# Redesigning a nanobody against a butterfly MADF domain-containing protein

The target, a MADF domain-containing protein from Papilionoidea (possibly just one domain of it): MAKWSEDKTIKFVSEYVVHKCLWNFKNHLYKNKQARHSSYTAIKEAMDIPGLDVNAVITEIKNIRSTYSQEVKKINDSMKSGAGADSIYRPSVKWFDILHDVLRSVNLENRRRVIWYDFFLT

The starting binder, a 118-residue nanobody: QVQLVQSGGGLVQAGGSLRLSCAASVRTFILYRMGWYRQAPGKQRELVADIDLFGSTNYADSGKGRFTISRDNAKNTVYLQMNRLKPEDTAVYYCHAKHRIRSGDKAWGQGTQVTVSS

In silico complex, binder last:
């Protein structure tokens, strides 16, 4: 439950995605506690919000990831109806595309090309 | 693949102004470092200005104080405002985009001619 403006949330997600160890399970520092803590601290410092601490950064990341997953589910559910590209669900949160941009790269690298969202964006 | 479409440019008398625009065909524009380069006949392509995803700007000496780069993330567009133009500014101007995280995701615009007559 973020109290932040849309612009601050966009900034938060943009800062988050630069820290590969926080989301790329293939990154060699993904399990590294020191690297992850440094990344959380860097996000906190970049946001420069009074009262924001590392625990709050971690919590907000969890909230962002949860919302992202819910939006992906809505996209997937809308595709099951046999709808054309114009009726496929499109997330309204402005930061969705930012996070999806980096998370789909991990998916593409990891297994097979699953580009359902990108197909309808192009 | 990021595609960049430039607009603006043309013929202008010395002392005049032009505004170049470059629209990007990407939904994650905020993740791209944007820049303007120029190339005069017989010369190497050179940086004019760039702007990172966080808004920090960098200017080449040749246009410093006369040129301003800006970005509008809502419109997926980067601008170059060029004031007090000189004949030496005559060149083809190119927009450039580079993704901050995916190193191979980069593109050039088609180029636009700027001609400054004395």

Numbering runs sequentially along each chain and follows no antibody scheme. All structures and binding changes here come from computational prediction, not measurement.

The site is largely helical. The binder's CDR1 meets target Asp97, Ile98 and Asp101, CDR2 reaches target Glu15, and CDR3 lies against target Val17, Lys20, Asp101 and Val102. Each step alters the working design, meaning the best so far, and is judged against it.

## Step 1: p.Arg102Gly

As far as binding the target goes, p.Arg102Gly is predicted to be detrimental. Binder Arg102, in CDR3, forms a salt bridge with target Asp101 and a hydrogen bond to its backbone. Glycine has no side chain to do this, and the variant cannot be placed reliably. Those bonds probably outweigh any repulsion between the arginine and nearby target Arg104. The working design is unchanged.

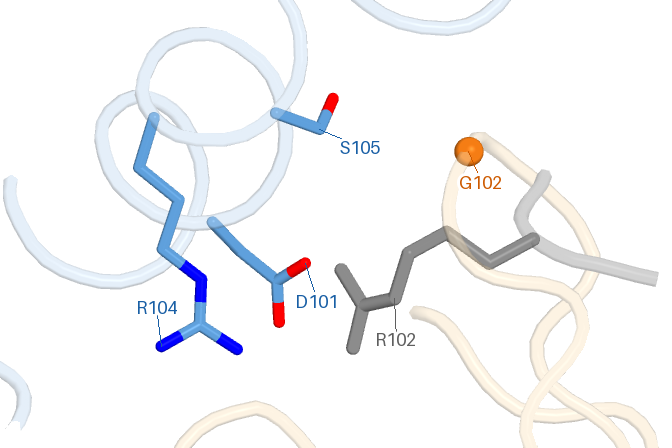
Close-up of p.Arg102Gly, with the old side chain in gray, the new residue in orange and target Asp101, Arg104 and Ser105 in blue. Only one of the repeated predictions is pictured each time, with dashes for its possible hydrogen bonds; the text counts only contacts that most of the models share.

## Step 2: p.Thr28His + p.Ile30Leu + p.Phe54Asp

The predicted effect of p.Thr28His + p.Ile30Leu + p.Phe54Asp on binding is detrimental. In CDR1, binder Thr28 rests against target Asp97 and Asp101, hydrogen-bonding to the latter, while binder Ile30 meets target Ile98. Binder Phe54, in CDR2, lies against target Glu15. The variant's position is uncertain, and no single replacement can be blamed. None is kept.

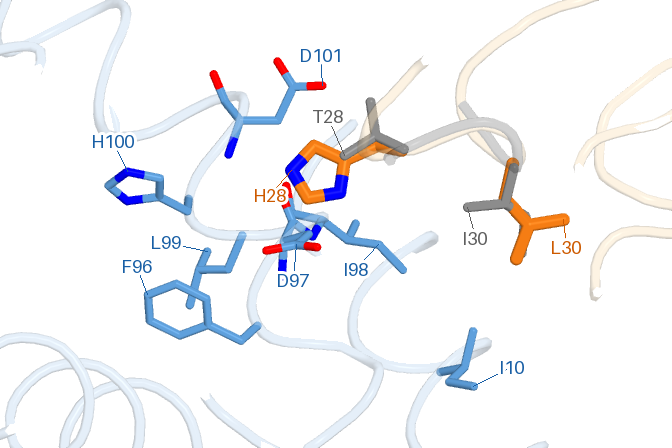
The p.Thr28His and p.Ile30Leu replacements, laid onto the earlier pose near target Asp97, Ile98 and Asp101.

## Step 3: p.Arg100Glu

Note on p.Arg100Glu: predicted binding goes up sharply. Binder Arg100, in CDR3, only grazes target Val18, and the glutamate makes no consistent contact, so the contacts do not explain the gain. One possibility is that a negative charge better suits the neighborhood of target Lys20. This variant becomes the working design.

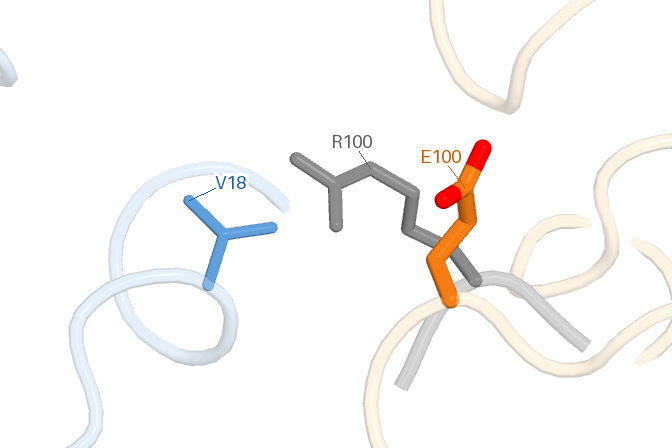
Close-up of p.Arg100Glu with target Val18.

## Step 4: p.Thr28His + p.Ile30Leu + p.Ile101Val

The binder now receives p.Thr28His + p.Ile30Leu + p.Ile101Val, and the predicted outcome for binding is a steep decline. Binder Thr28 and Ile30 have the same partners as before. Binder Ile101, in CDR3, sits among target Val17, Val18, Trp23 and Val102, with its backbone hydrogen-bonded to target Lys20.

Valine is one carbon smaller and might fill that hydrophobic patch less well, but no dependable pose emerges and the three effects cannot be separated. The working design stands.

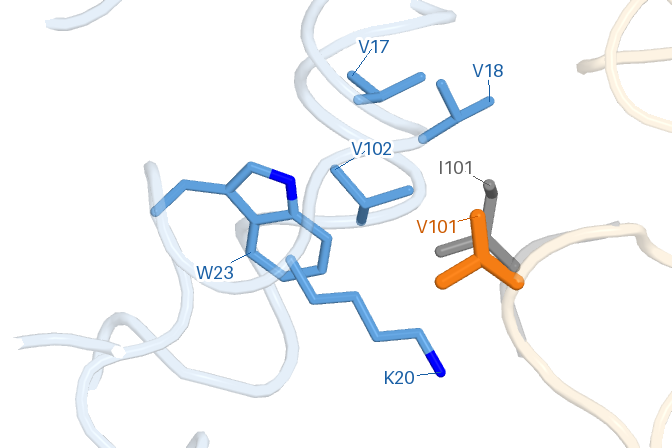
The p.Ile101Val replacement, laid onto the earlier pose among target Val17, Val18, Lys20, Trp23 and Val102.

## Step 5: p.Phe54Asp

For binding the target, p.Phe54Asp alone is predicted to be strongly detrimental. Binder Phe54 now covers target Ser14, Glu15 and Val18. In this pose, aspartate would give up the ring's broad surface and put a negative charge near target Glu15, which may be why the variant has no well-defined placement. The working design keeps Phe54.

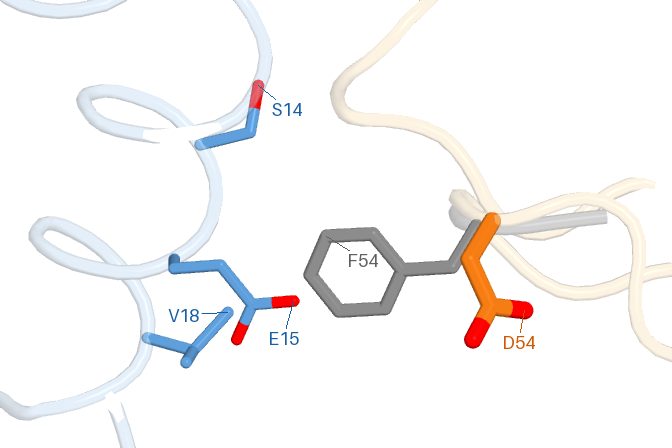
The p.Phe54Asp replacement, laid onto the earlier pose beside target Ser14, Glu15 and Val18.

## Step 6: p.Thr28His

The computed effect of p.Thr28His alone on binding is strongly detrimental. Binder Thr28 fits against target Asp97 and Asp101 and hydrogen-bonds to the latter. With histidine, the pose becomes uncertain. The larger ring plausibly cannot reproduce that fit while the rest of the interface stays as it is. The replacement is set aside.

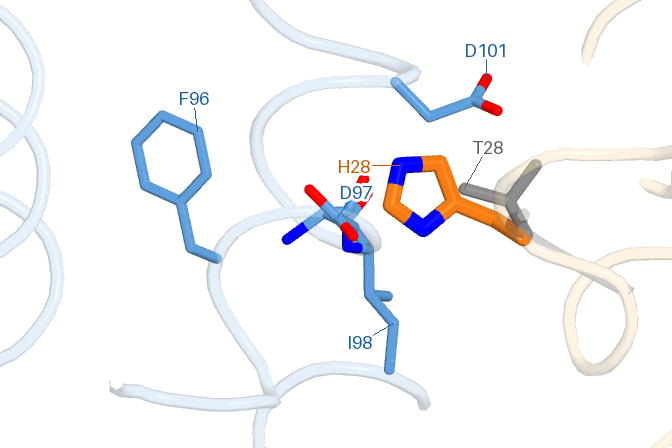
The p.Thr28His replacement, laid onto the earlier pose near target Asp97, Ile98 and Asp101.

## Step 7: p.Thr28His + p.Phe54Asp + p.Ile101Val

Note on p.Thr28His + p.Phe54Asp + p.Ile101Val: predicted binding goes up. The binder shifts on the target. Its His28 lacks the threonine's hydrogen bond but lies against target Asp97, Ile98 and Asp101. Its Asp54 touches only target Val18, no longer Ser14 or Glu15. Its Val101 keeps target Trp23 and Val102 and adds Ser105, giving up Val17, Val18 and the bond to Lys20.

Unchanged residues find new partners too. Binder Ile30 gains target Ser14 and Val17, binder Leu31 trades target Ile98 for Val17, and binder Arg102 is no longer close to target Arg104.

Two of these replacements are costly alone, so the shift probably accommodates side chains that the old pose could not. The credit belongs to the combination, and all three enter the working design.

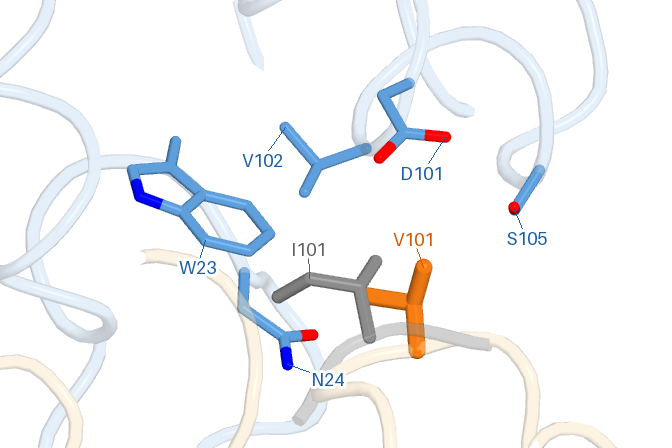
Close-up of p.Ile101Val, with the old binder laid onto the new pose, near target Trp23, Val102 and Ser105.

## Step 8: p.Leu53Phe

A change is made to the binder's CDR2: p.Leu53Phe. The predicted outcome for binding is a large decline. Binder Leu53 nestles against target Val18 and Lys20, whereas the phenylalanine variant cannot be positioned with confidence. Both side chains are hydrophobic, which suggests that the rigid ring is the wrong size or shape for this spot. Leu53 stays.

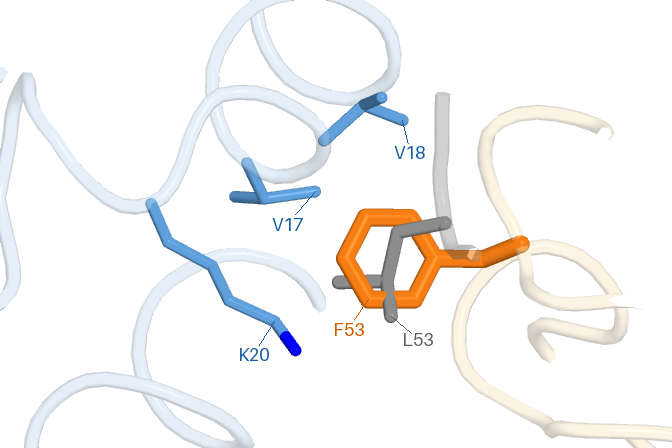
Close-up of p.Leu53Phe with target Val17, Val18 and Lys20.

## Step 9: p.Ile30Thr

As far as predicted binding goes, p.Ile30Thr is strongly detrimental. Binder Ile30 spans target Ser14, Val17 and Val18, while threonine merely brushes Val18. The smaller, more polar side chain probably leaves the two valines poorly covered. A new contact between binder Val101 and target Val106 does not appear to compensate, and the variant is dropped.

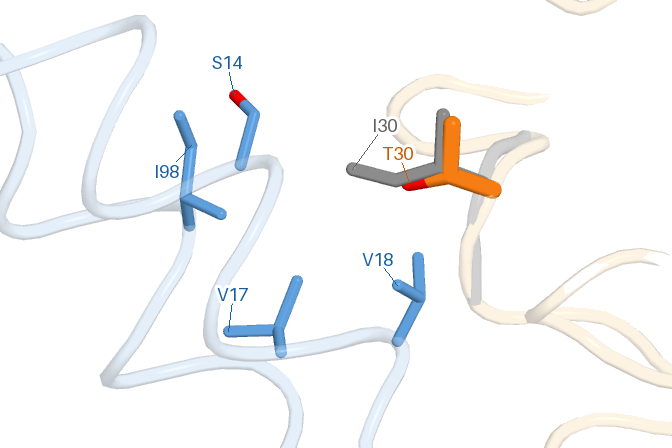
Close-up of p.Ile30Thr with target Ser14, Val17, Val18 and Ile98.

## Step 10: p.Ile30Leu

The effect of p.Ile30Leu on binding is predicted to be favorable. Leucine touches the same target residues as isoleucine, namely Ser14, Val17 and Val18, so the contacts alone do not explain the gain. It keeps the hydrophobic bulk that threonine lacks, and branching one carbon farther from the backbone may improve the fit.

The unfavorable combinations in steps 2 and 4 also contain this replacement, but they pair it with other changes and start from an earlier pose. Leu30 joins the working design.

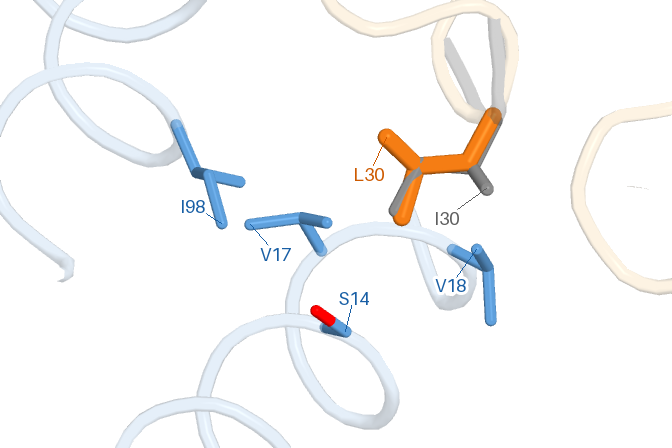
Close-up of p.Ile30Leu with target Ser14, Val17, Val18 and Ile98.

## Step 11: p.Arg102Ser

Note on p.Arg102Ser: predicted binding goes down. Binder Arg102 still holds target Asp101 through both its charge and its backbone. Serine keeps no lasting contact with the target. It can form hydrogen bonds, but like glycine it presumably lacks the reach and positive charge needed here. The working design retains arginine.

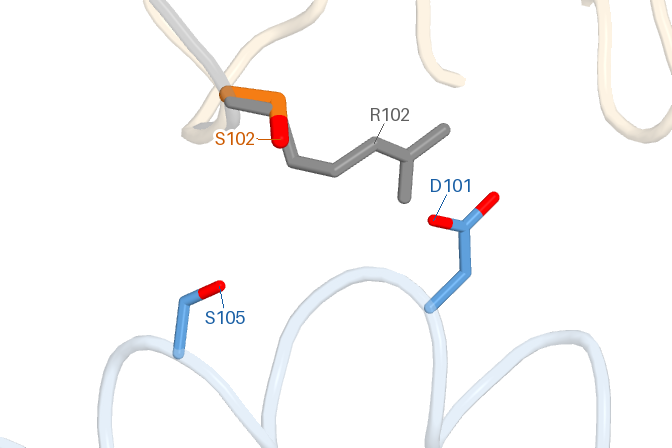
Close-up of p.Arg102Ser with target Asp101 and Ser105.

## Step 12: p.Leu31Tyr

The next change is p.Leu31Tyr, in CDR1, and the computed outcome for binding is a marked decline. Binder Leu31 is tucked against target Val17, Asp101 and Val102, where two helical stretches come together. With tyrosine there is no trustworthy pose, perhaps because the long ring and its hydroxyl crowd a space suited to a compact hydrophobic group. Leu31 stays.

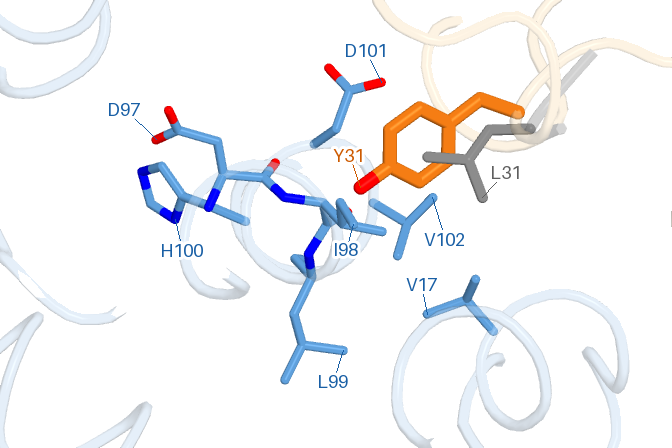
The p.Leu31Tyr replacement, laid onto the earlier pose near target Val17, Ile98, Asp101 and Val102.

## Step 13: p.Asp52Gln

Where binding is concerned, p.Asp52Gln is predicted to be detrimental. Binder Asp52, in CDR2, forms a salt bridge with target Lys20, and neutral glutamine offers only a hydrogen bond. A hydrogen bond that binder Glu100 has by now formed with target Asn24 also disappears. The lysine seems to prefer a charged partner, though either loss could contribute. Asp52 is retained.

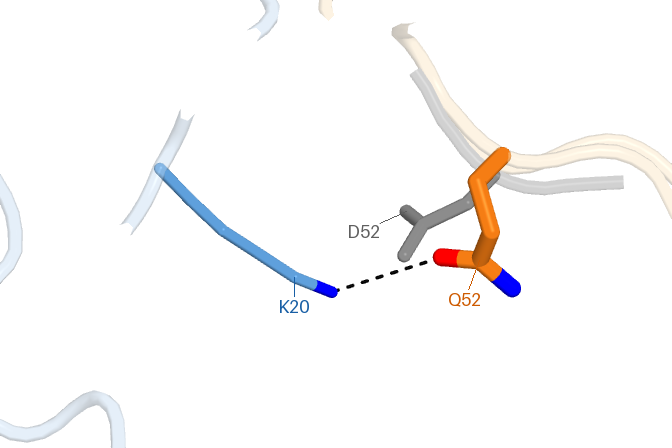
Close-up of p.Asp52Gln with target Lys20.

## Step 14: p.Leu53Lys

The modelled effect of p.Leu53Lys on binding is strongly detrimental. Binder Leu53 rests on target Val18, and the lysine variant has no clear placement. Lysine would bring a positive charge to a nonpolar contact near target Lys20. Taken with the phenylalanine result, this suggests that the position needs a nonpolar side chain of moderate size. The working design is unchanged.

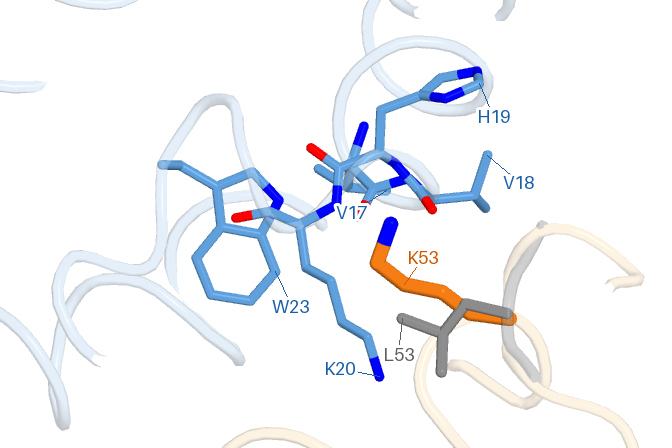
The p.Leu53Lys replacement, laid onto the earlier pose near target Val17, Val18 and Lys20.

## Step 15: p.Leu31Arg

Note on p.Leu31Arg: predicted binding drops steeply. Although binder Leu31 touches the acidic target Asp101, it also covers target Val17 and Val102. The arginine variant cannot be placed reliably. Like tyrosine, arginine is probably too large and polar for this space, and burying a charge against valines would be costly. The replacement is not kept.

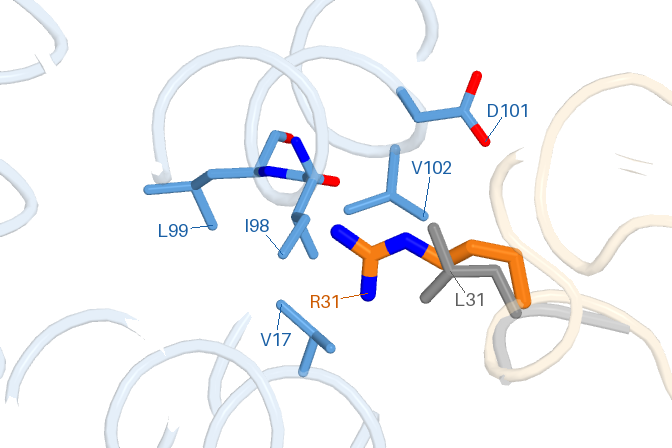
The p.Leu31Arg replacement, laid onto the earlier pose near target Val17, Ile98, Asp101 and Val102.

## Step 16: p.Arg102Tyr

A change is made to the binder: p.Arg102Tyr. The predicted outcome for binding is a large decline. Tyrosine cannot reproduce the salt bridge from binder Arg102 to target Asp101, and the pose becomes uncertain. Glycine, serine and tyrosine differ widely in size yet all fall short, which points to the missing charge as the likely common cause. Arg102 remains.

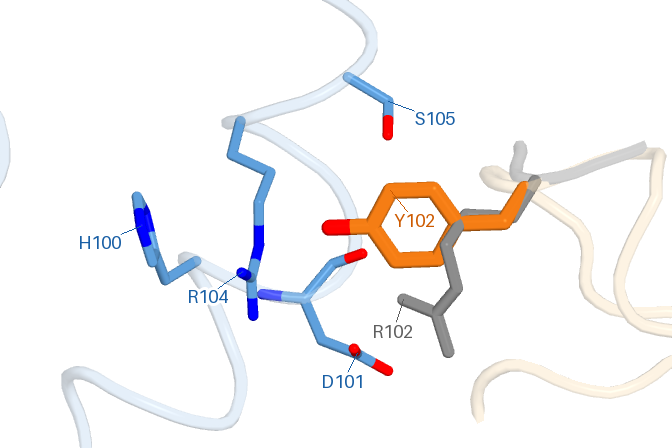
The p.Arg102Tyr replacement, laid onto the earlier pose near target His100, Asp101, Arg104 and Ser105.

## The final design

The best design overall comes from step 10 and carries p.Thr28His + p.Ile30Leu + p.Phe54Asp + p.Arg100Glu + p.Ile101Val. It is predicted to bind far better than the starting nanobody, and its interface is modelled with confidence.

Its sequence: QVQLVQSGGGLVQAGGSLRLSCAASVRHFLLYRMGWYRQAPGKQRELVADIDLDGSTNYADSGKGRFTISRDNAKNTVYLQMNRLKPEDTAVYYCHAKHEVRSGDKAWGQGTQVTVSS

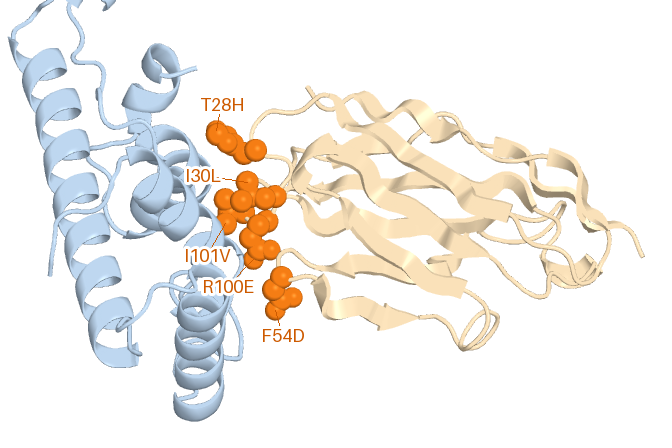
The whole final complex, with the target in pale blue, the binder in pale orange and the side chains that differ from the start as orange spheres.

## What this target wants from a binder

The predictions favor medium-sized aliphatic side chains over the hydrophobic patch formed by target Val17, Val18, Trp23 and Val102. Binder Leu30, Leu31, Leu53 and Val101 supply them. Aromatic or positively charged replacements at binder positions 31 and 53 are disfavored, as is a small polar residue at 30.

Around that patch, the predictions favor complementary charges. Target Asp101 pairs with binder Arg102, where every uncharged replacement tried lowers predicted binding. Binder His99 also hydrogen-bonds to that aspartate, and binder Arg27 pairs with target Asp97, though neither binder position is varied.

Target Lys20 is best met by acids, namely binder Asp52 and Glu100. In the final model, Glu100 forms a salt bridge with it, rests against target Trp23 and hydrogen-bonds to target Asn24. Neutralizing position 52 or having arginine at 100 is disfavored. Binder Arg33 remains a like charge near the lysine, with its effect untested.

Finally, the predictions favor binder His28 and Asp54 as a set with Val101, in the shifted pose. Avoid introducing either of the first two alone into the earlier pose.